A histidine on a strand of the bacterial nitrogen regulatory protein marks the site studied here, a polar feature flanked by arginines and by the leucines of a nearby helix and loop. All structures and binding effects described below were predicted by computation, and none was measured experimentally.

Target sequence: MFPEGFIDPQRILCGVEISSKKRSLEMLGGLFAATDSGLSQDMVFDALLQRERLGSTGLGRGIALPHARMAQIKRAVGAFIQTTQGVDFDAIDNQPVDLAFAMLVPEEATEEHLQLLSKLASLFGDKTFCDRLRQCRSPDEVIELIQQPSPEPSQQ

Starting 65-residue minibinder: MSIFEKILKKAKRKFDELKKKFGGDNEILKRLFIMILIDDFEDAFRKGLVSEEELEEFKKRLRKF

Predicted structure:
Amino acid sequence: MFPEGFIDPQRILCGVEISSKKRSLEMLGGLFAATDSGLSQDMVFDALLQRERLGSTGLGRGIALPHARMAQIKRAVGAFIQTTQGVDFDAIDNQPVDLAFAMLVPEEATEEHLQLLSKLASLFGDKTFCDRLRQCRSPDEVIELIQQPSPEPSQQ
Amino acid sequence: MSIFEKILKKAKRKFDELKKKFGGDNEILKRLFIMILIDDFEDAFRKGLVSEEELEEFKKRLRKF
Repeated sequence: MFPEGFIDPQRILCGVEISSKKRSLEMLGGLFAATDSGLSQDMVFDALLQRERLGSTGLGRGIALPHARMAQIKRAVGAFIQTTQGVDFDAIDNQPVDLAFAMLVPEEATEEHLQLLSKLASLFGDKTFCDRLRQCRSPDEVIELIQQPSPEPSQQ
Repeated sequence: MSIFEKILKKAKRKFDELKKKFGGDNEILKRLFIMILIDDFEDAFRKGLVSEEELEEFKKRLRKF
């Protein structure tokens, strides 16, 4: 479903106590840096923030898809946090965000970037799936849910 | 055709292709289109095809309801 190395338990946190969008992006930056010695938390945070300032990545219903292009990235990588309370992401529906799946992509990746965003949006657009994610207590539980086949096909 | 109109048309094509694969229209898909459009403007800005003033005007137009 997702490219090799895109999902990694070392880049997943459940039940995080974070109160702001800035701190959410800082924490996500740290997750990416933890598995790539060529990245720093501040480097990734700045990239995520730069994109976020162009327009919120809050999709609604408690979901955000922070993302950025970075020259240092050779293959798309993802990170995920689930927060204990909603965080103001300036989402279009004005609902706070408690599920944030971030990704970094190579600067030249235009079609791959869109395919990944589309897959993530489709997955997180399922309310039942998101409710189950909110109950996960470990990265392994999150990965099991993300890698499951869709539980219900959509005809519409 | 202006650079704004070219980017909008390109983003709409990308979205229309993605929509064919998902089937059905929903609120998340509409929000995904806006995200694609913003990403395309950022890419154009990074490539020097769009000025900072043009990017700010684009953002202003997107925020009006």

The binder's second helix lay across the site, with D39 facing target H67, while its first helix rested against target L114 and S118. Each mutant was made from, and compared with, the best design so far. Edits always refer to binder residues.

## Mutant 1

E42Q and R46Q, late in helix 2, left predicted affinity about the same and were not kept. Q42 retained the glutamate's contact with target L54 and also reached R51. R46 had formed a salt bridge with target E107 but sat near the like-charged R69, whereas Q46 only grazed target Q50. Losing an attraction and a repulsion together may have evened out.

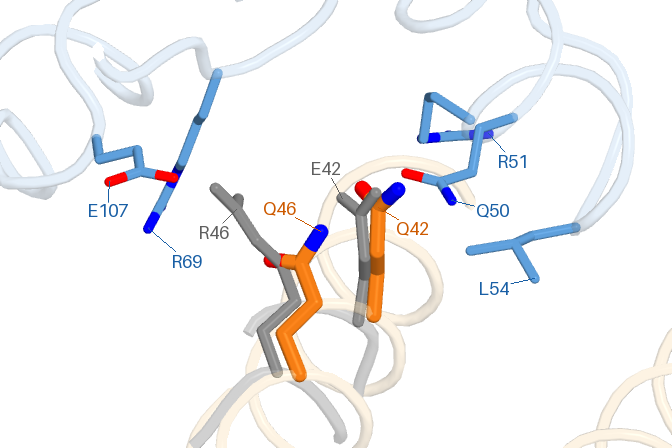
E42Q and R46Q near target Q50, R51, L54, R69 and E107, with old side chains in gray, new ones in orange and target residues in blue. These views use one predicted model apiece and draw its polar contacts as dashes; only those that persist from model to model count as bonds in the text.

## Mutant 2

With E17R in helix 1 and I28Q in helix 2, predicted affinity increased, and both edits were carried forward. E17 had made no lasting contact, and R17 just brushed target L114. I28 had touched target L59 and A121, while Q28 kept only L59. These contacts did not explain the gain, although a glutamine could plausibly suit the exposed backbone of the target's loop.

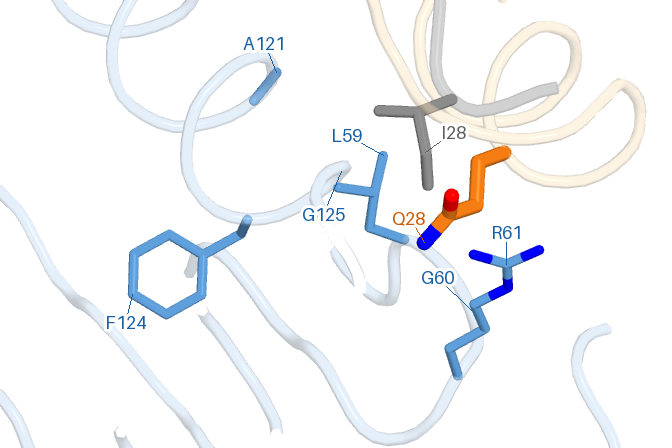
I28Q beside target L59, G60, R61, A121, F124 and G125.

## Mutant 3

L18I in helix 1 and M35I in helix 2 together scored above the best design so far and were kept. Position 18 still touched target L114 and S118. I35 gave up the methionine's contact with target H67, retained T57 and L117, and hydrogen-bonded to R51 through its backbone. The shorter, branched side chain may have let the helix settle more closely, but neither edit was tested alone.

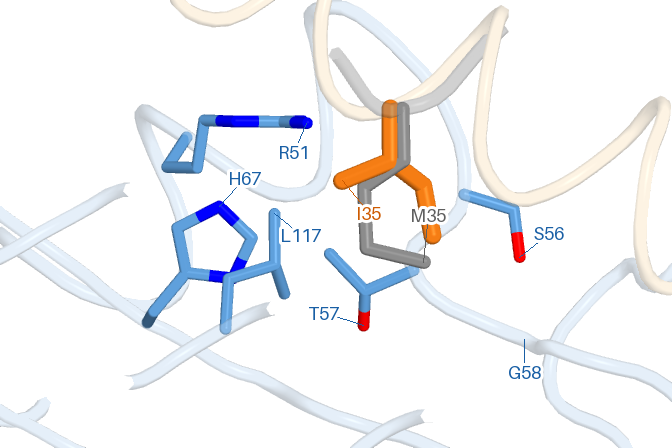
M35I among target R51, S56, T57, G58, H67 and L117.

## Mutant 4

The combination of I18L, D39L and E42D was computed to be highly unfavorable and was dropped. The binder could not be placed reliably, so its new contacts were unknown. Previously, I18 had touched target L114 and S118, and E42 had touched L54. D39 had formed a salt bridge with target R51 and hydrogen bonds with H67 and H113, none of which a leucine side chain can supply.

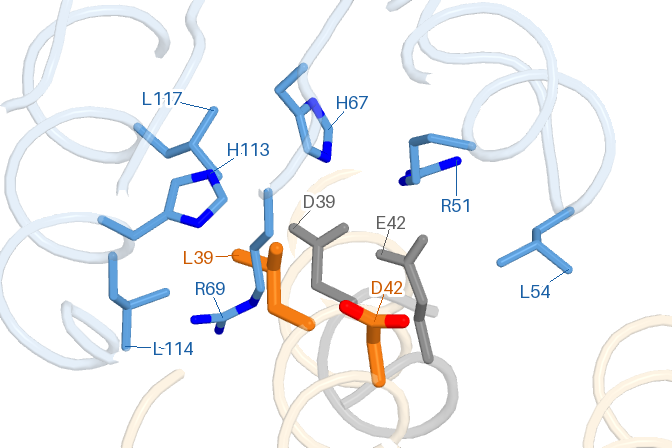
D39L and E42D with target R51, L54, H67, R69, H113, L114 and L117.

## Mutant 5

K14R, I18L and E42L gave what was expected to be a much weaker binder, and none was retained. R14 still met target L114, and L42 still met L54, but L18 lost L114 and kept only S118. Binder R17 also lost a salt bridge to target E111, present in the best design so far, and binder L32 left target L117. The fit along the target helix appeared to have loosened.

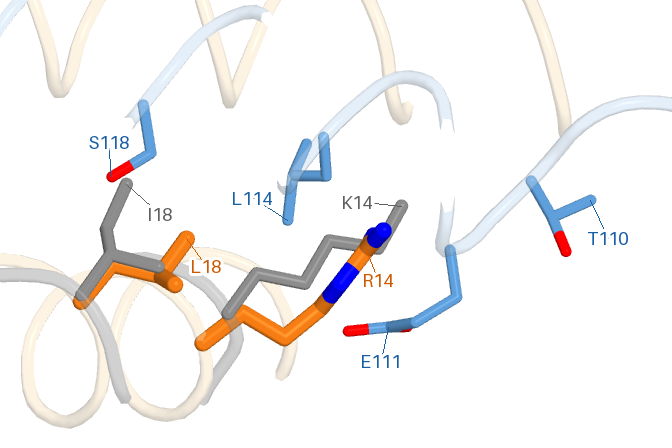
K14R and I18L facing target T110, E111, L114 and S118.

## Mutant 6

Predicted affinity fell sharply with K21D and D39L, and both were discarded. At the end of helix 1, D21 hydrogen-bonded through its backbone to target S122, which the lysine had hardly reached. L39 merely leaned on target H113, without the aspartate's bonds to R51, H67 and H113. Placing a hydrocarbon among these polar partners was the likelier cause of the loss.

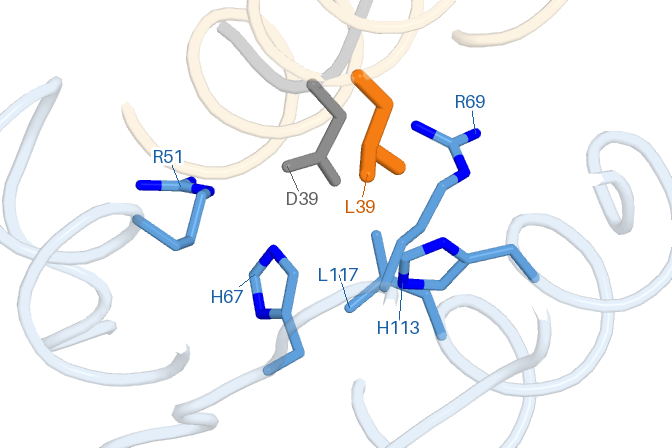
D39L among target R51, H67, R69, H113 and L117.

## Mutant 7

Q28D and R31K, early in helix 2, scored far below the best design so far and were not kept. In that design, Q28 touched target L59 and R61 and hydrogen-bonded to the G60 backbone, while R31 bonded to the backbone of target S56 and G58. D28 made only a salt bridge with target R61, and binder D25 lost its own bridge to that residue. K31 kept target L59 but lost I92 and the hydrogen bonds, and lay near the positive R61. The new charges seemed poorly matched to this loop.

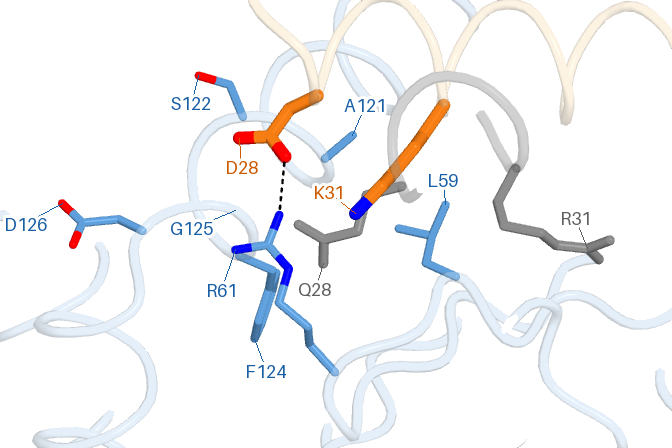
Q28D and R31K with target L59, R61, A121, S122, F124, G125 and D126.

## Mutant 8

K14I and F22R caused a large decrease in predicted affinity and were set aside. I14 touched target L114, as the lysine had. In the loop after helix 1, F22 had covered target A121 and G125, whereas R22 hydrogen-bonded to the A121 backbone and touched S122. Binder I18 and I35 lost target L114 and L117, respectively. A flat ring may suit these small target residues better than a flexible, charged chain.

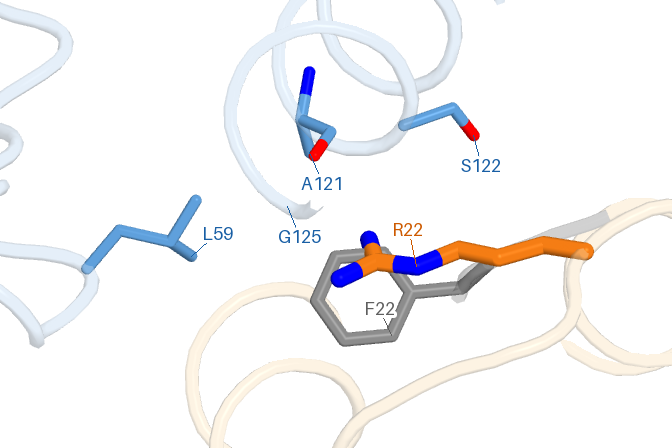
F22R near target L59, A121, S122 and G125.

## Mutant 9

R17L with L32V was computed to be unfavorable, and the best design so far stood. L17 found no stable partner in place of the arginine's salt bridge to target E111. In helix 2, L32 had rested on target L117 and A121, while V32 only skimmed L59 and A121. Valine was probably too short for this hydrophobic patch, though either loss could have contributed.

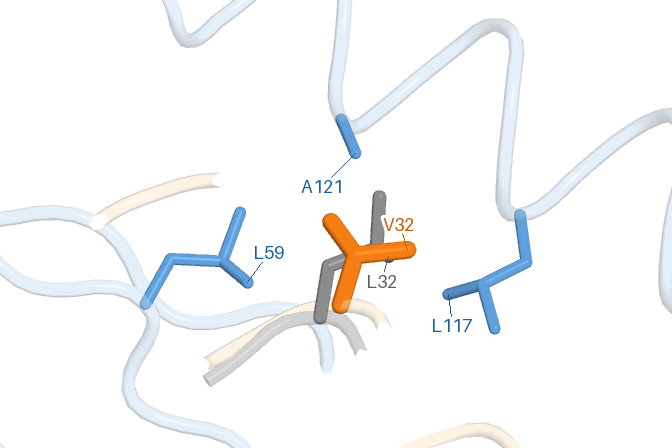
L32V beside target L59, L117 and A121.

## Mutant 10

The mutant carrying F22I, Q28H and I35D was expected to bind far more weakly and was abandoned. Its pose changed, which complicated interpretation. I22 made no consistent contact where the ring had covered target A121 and G125. H28 hydrogen-bonded to the backbone of target L59 instead of G60 and reached I92. D35 lost target T57 and L117 and scarcely met R51, suggesting that a carboxylate was ill suited to this largely nonpolar spot.

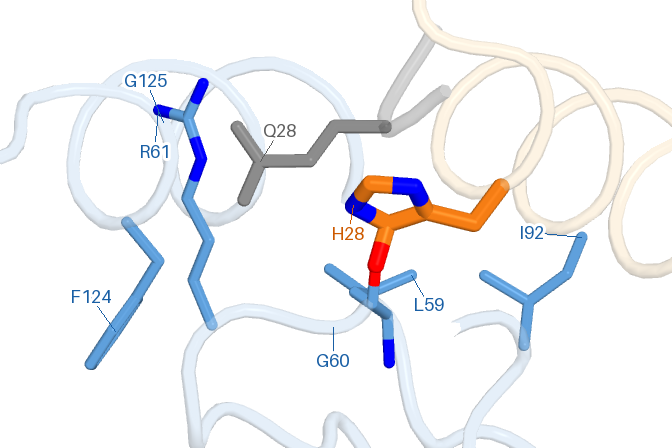
Q28H with target L59, G60, R61, I92, F124 and G125.

## Mutant 11

R31W and E42Q decreased predicted affinity and were not adopted. W31 kept target L59 and I92 but lacked the arginine's hydrogen bonds to S56 and G58. Q42 again added target R51 to its L54 contact. Binder I35 lost target T57 and its backbone bond to R51. Because E42Q had been part of a neutral pair in mutant 1, suspicion fell on the bulky tryptophan, which may have displaced the helix.

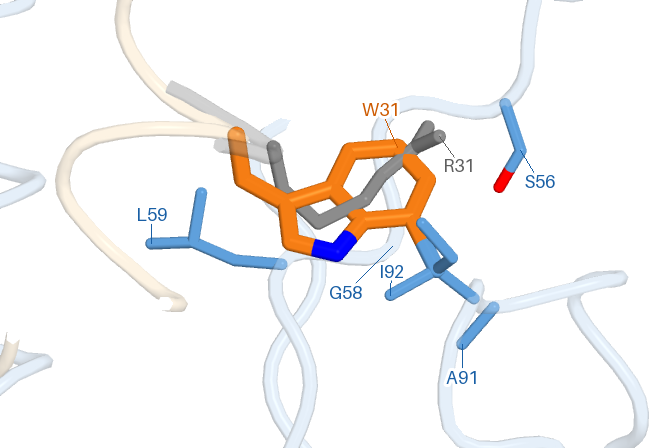
R31W against target S56, G58, L59, A91 and I92.

## Mutant 12

R17M, F22W and L32M scored well below the best design so far, a large loss, and were dropped. M17 could not replace the salt bridge to target E111. W22 kept target A121 but exchanged G125 for S122, and M32 added target L59 to L117 and A121. Meanwhile, binder I35 lost target L117 and its bond to R51, so the larger side chains may have gained contact at a neighbor's expense.

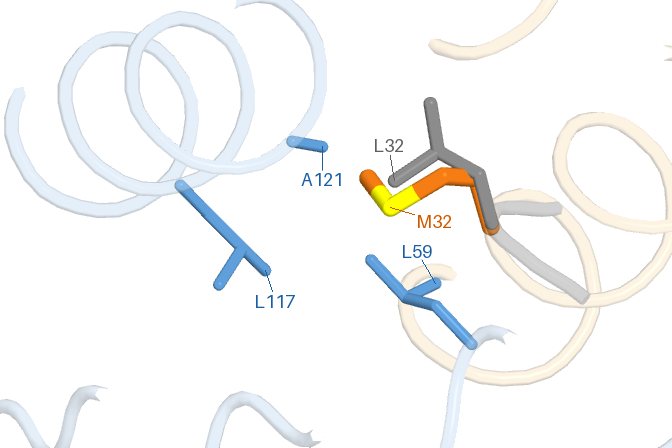
L32M beside target L59, L117 and A121.

## Mutant 13

L32F and I36L, both in helix 2, yielded a weaker predicted binder and were not retained. F32 added target S118 to the leucine's contacts with L117 and A121, and L36 touched target L114 as before. However, binder I35 lost target L117 and binder F22 lost target G125. As with methionine, extra bulk at position 32 may have crowded the patch.

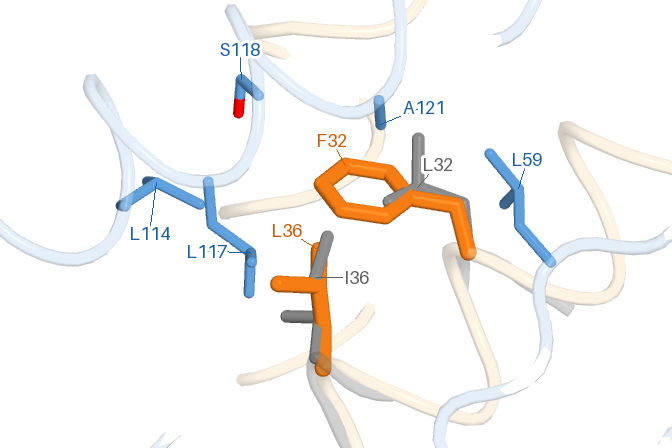
L32F and I36L with target L59, L114, L117, S118 and A121.

## Mutant 14

D39W with E42D was computed to be strongly unfavorable, and neither edit was kept. W39 spread over target H67, R69, M103, V105, A109, H113, L114 and L117, and D42 traded target L54 for a salt bridge with R69. Yet the aspartate's bonds to target R51, H67 and H113 were gone, and binder L32 left target L117 and A121. Broad contact apparently could not replace well-placed polar bonds.

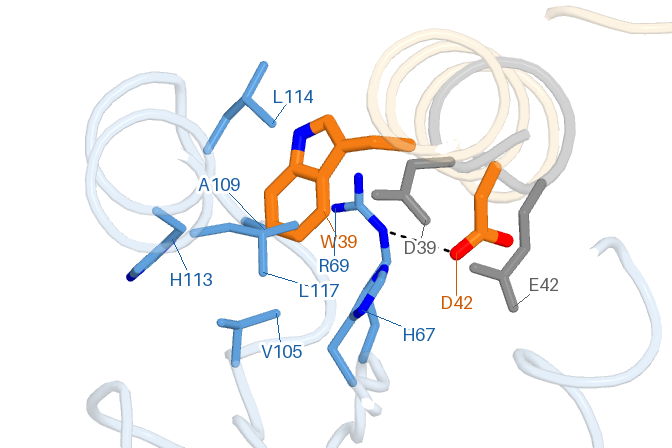
D39W and E42D among target H67, R69, V105, A109, H113, L114 and L117.

## Mutant 15

G23K, R31A and R46K increased predicted affinity, and all were carried forward. Loop residue 23 remained only marginally in touch with target G125. A31 kept target L59 while giving up I92 and the hydrogen bonds to S56 and G58, which were evidently dispensable here. K46 retained the salt bridge to target E107 but lost a hydrogen bond to the R69 backbone. Binder K30 now reached target I92, and binder D43 paired with target R69. These new contacts may have helped, but no single edit could be credited.

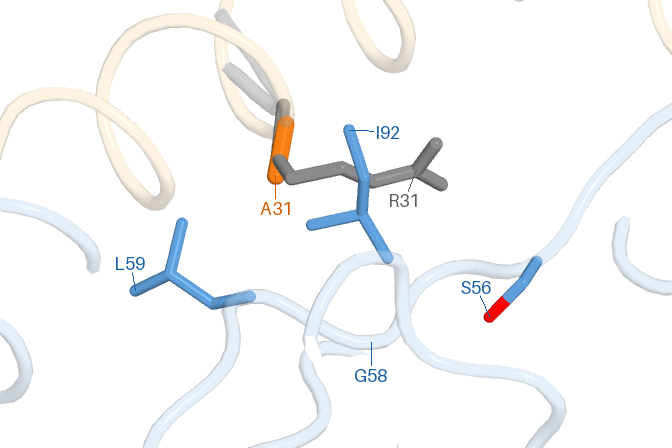
R31A beside target S56, G58, L59 and I92.

## Mutant 16

With I18L and D39E, predicted affinity decreased greatly, and the edits were discarded. L18 again lost target L114. E39 kept the salt bridge to target R51 and the hydrogen bond to H67, but touched H113 without bonding to it. Binder L32 lost target L117, and binder I35 lost its bond to R51. Glutamate may have been too long, although I18L had also accompanied other large losses.

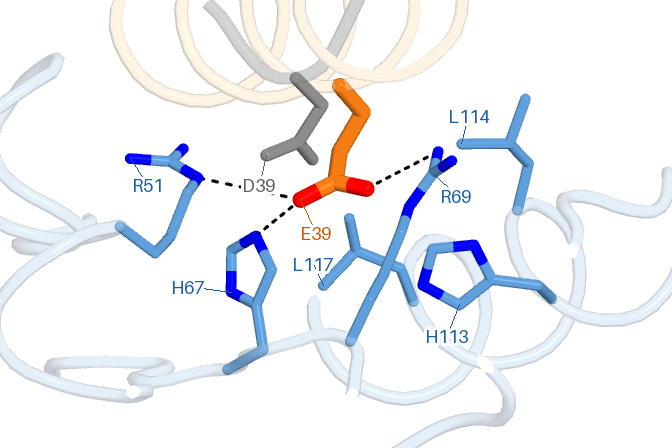
D39E among target R51, H67, R69, H113, L114 and L117.

## What the predictions favored

Mutant 15 was the best design overall. It carried E17R, L18I, G23K, I28Q, R31A, M35I and R46K, scored far above the starting design, and had a confidently predicted interface.

Final sequence: MSIFEKILKKAKRKFDRIKKKFKGDNEQLKALFIIILIDDFEDAFKKGLVSEEELEEFKKRLRKF

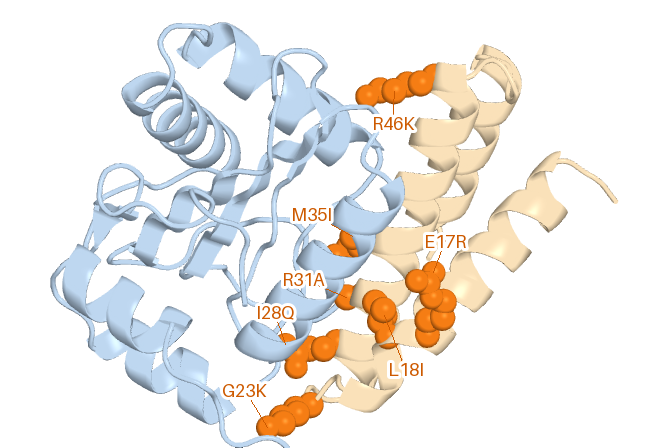
The final complex, with the target in pale blue, the binder in pale orange and side chains that differ from the start as orange spheres.

The predictions favored an aspartate at binder position 39, bonded to target R51, H67 and H113. Every mutant replacing it fared much worse, although each carried other edits. Beside it, they favored medium-sized hydrophobic side chains, with binder I18 and I36 on target L114, and binder L32 and I35 on target L117. Binder F22 covered target A121, while glutamine at 28 and a small residue at 31 suited the target's L59 loop. At the rim, binder R17, D25, D43 and K46 paired with target E111, R61, R69 and E107, respectively.

The changes to avoid, judging from these combined edits, were leucine at 18, loss of the arginine at 17 or the phenylalanine at 22, a smaller or bulkier residue at 32, aspartate at 28 or 35, and lysine or tryptophan at 31. Added contact was generally not favored when it came with the loss of a neighbor's hold on the target.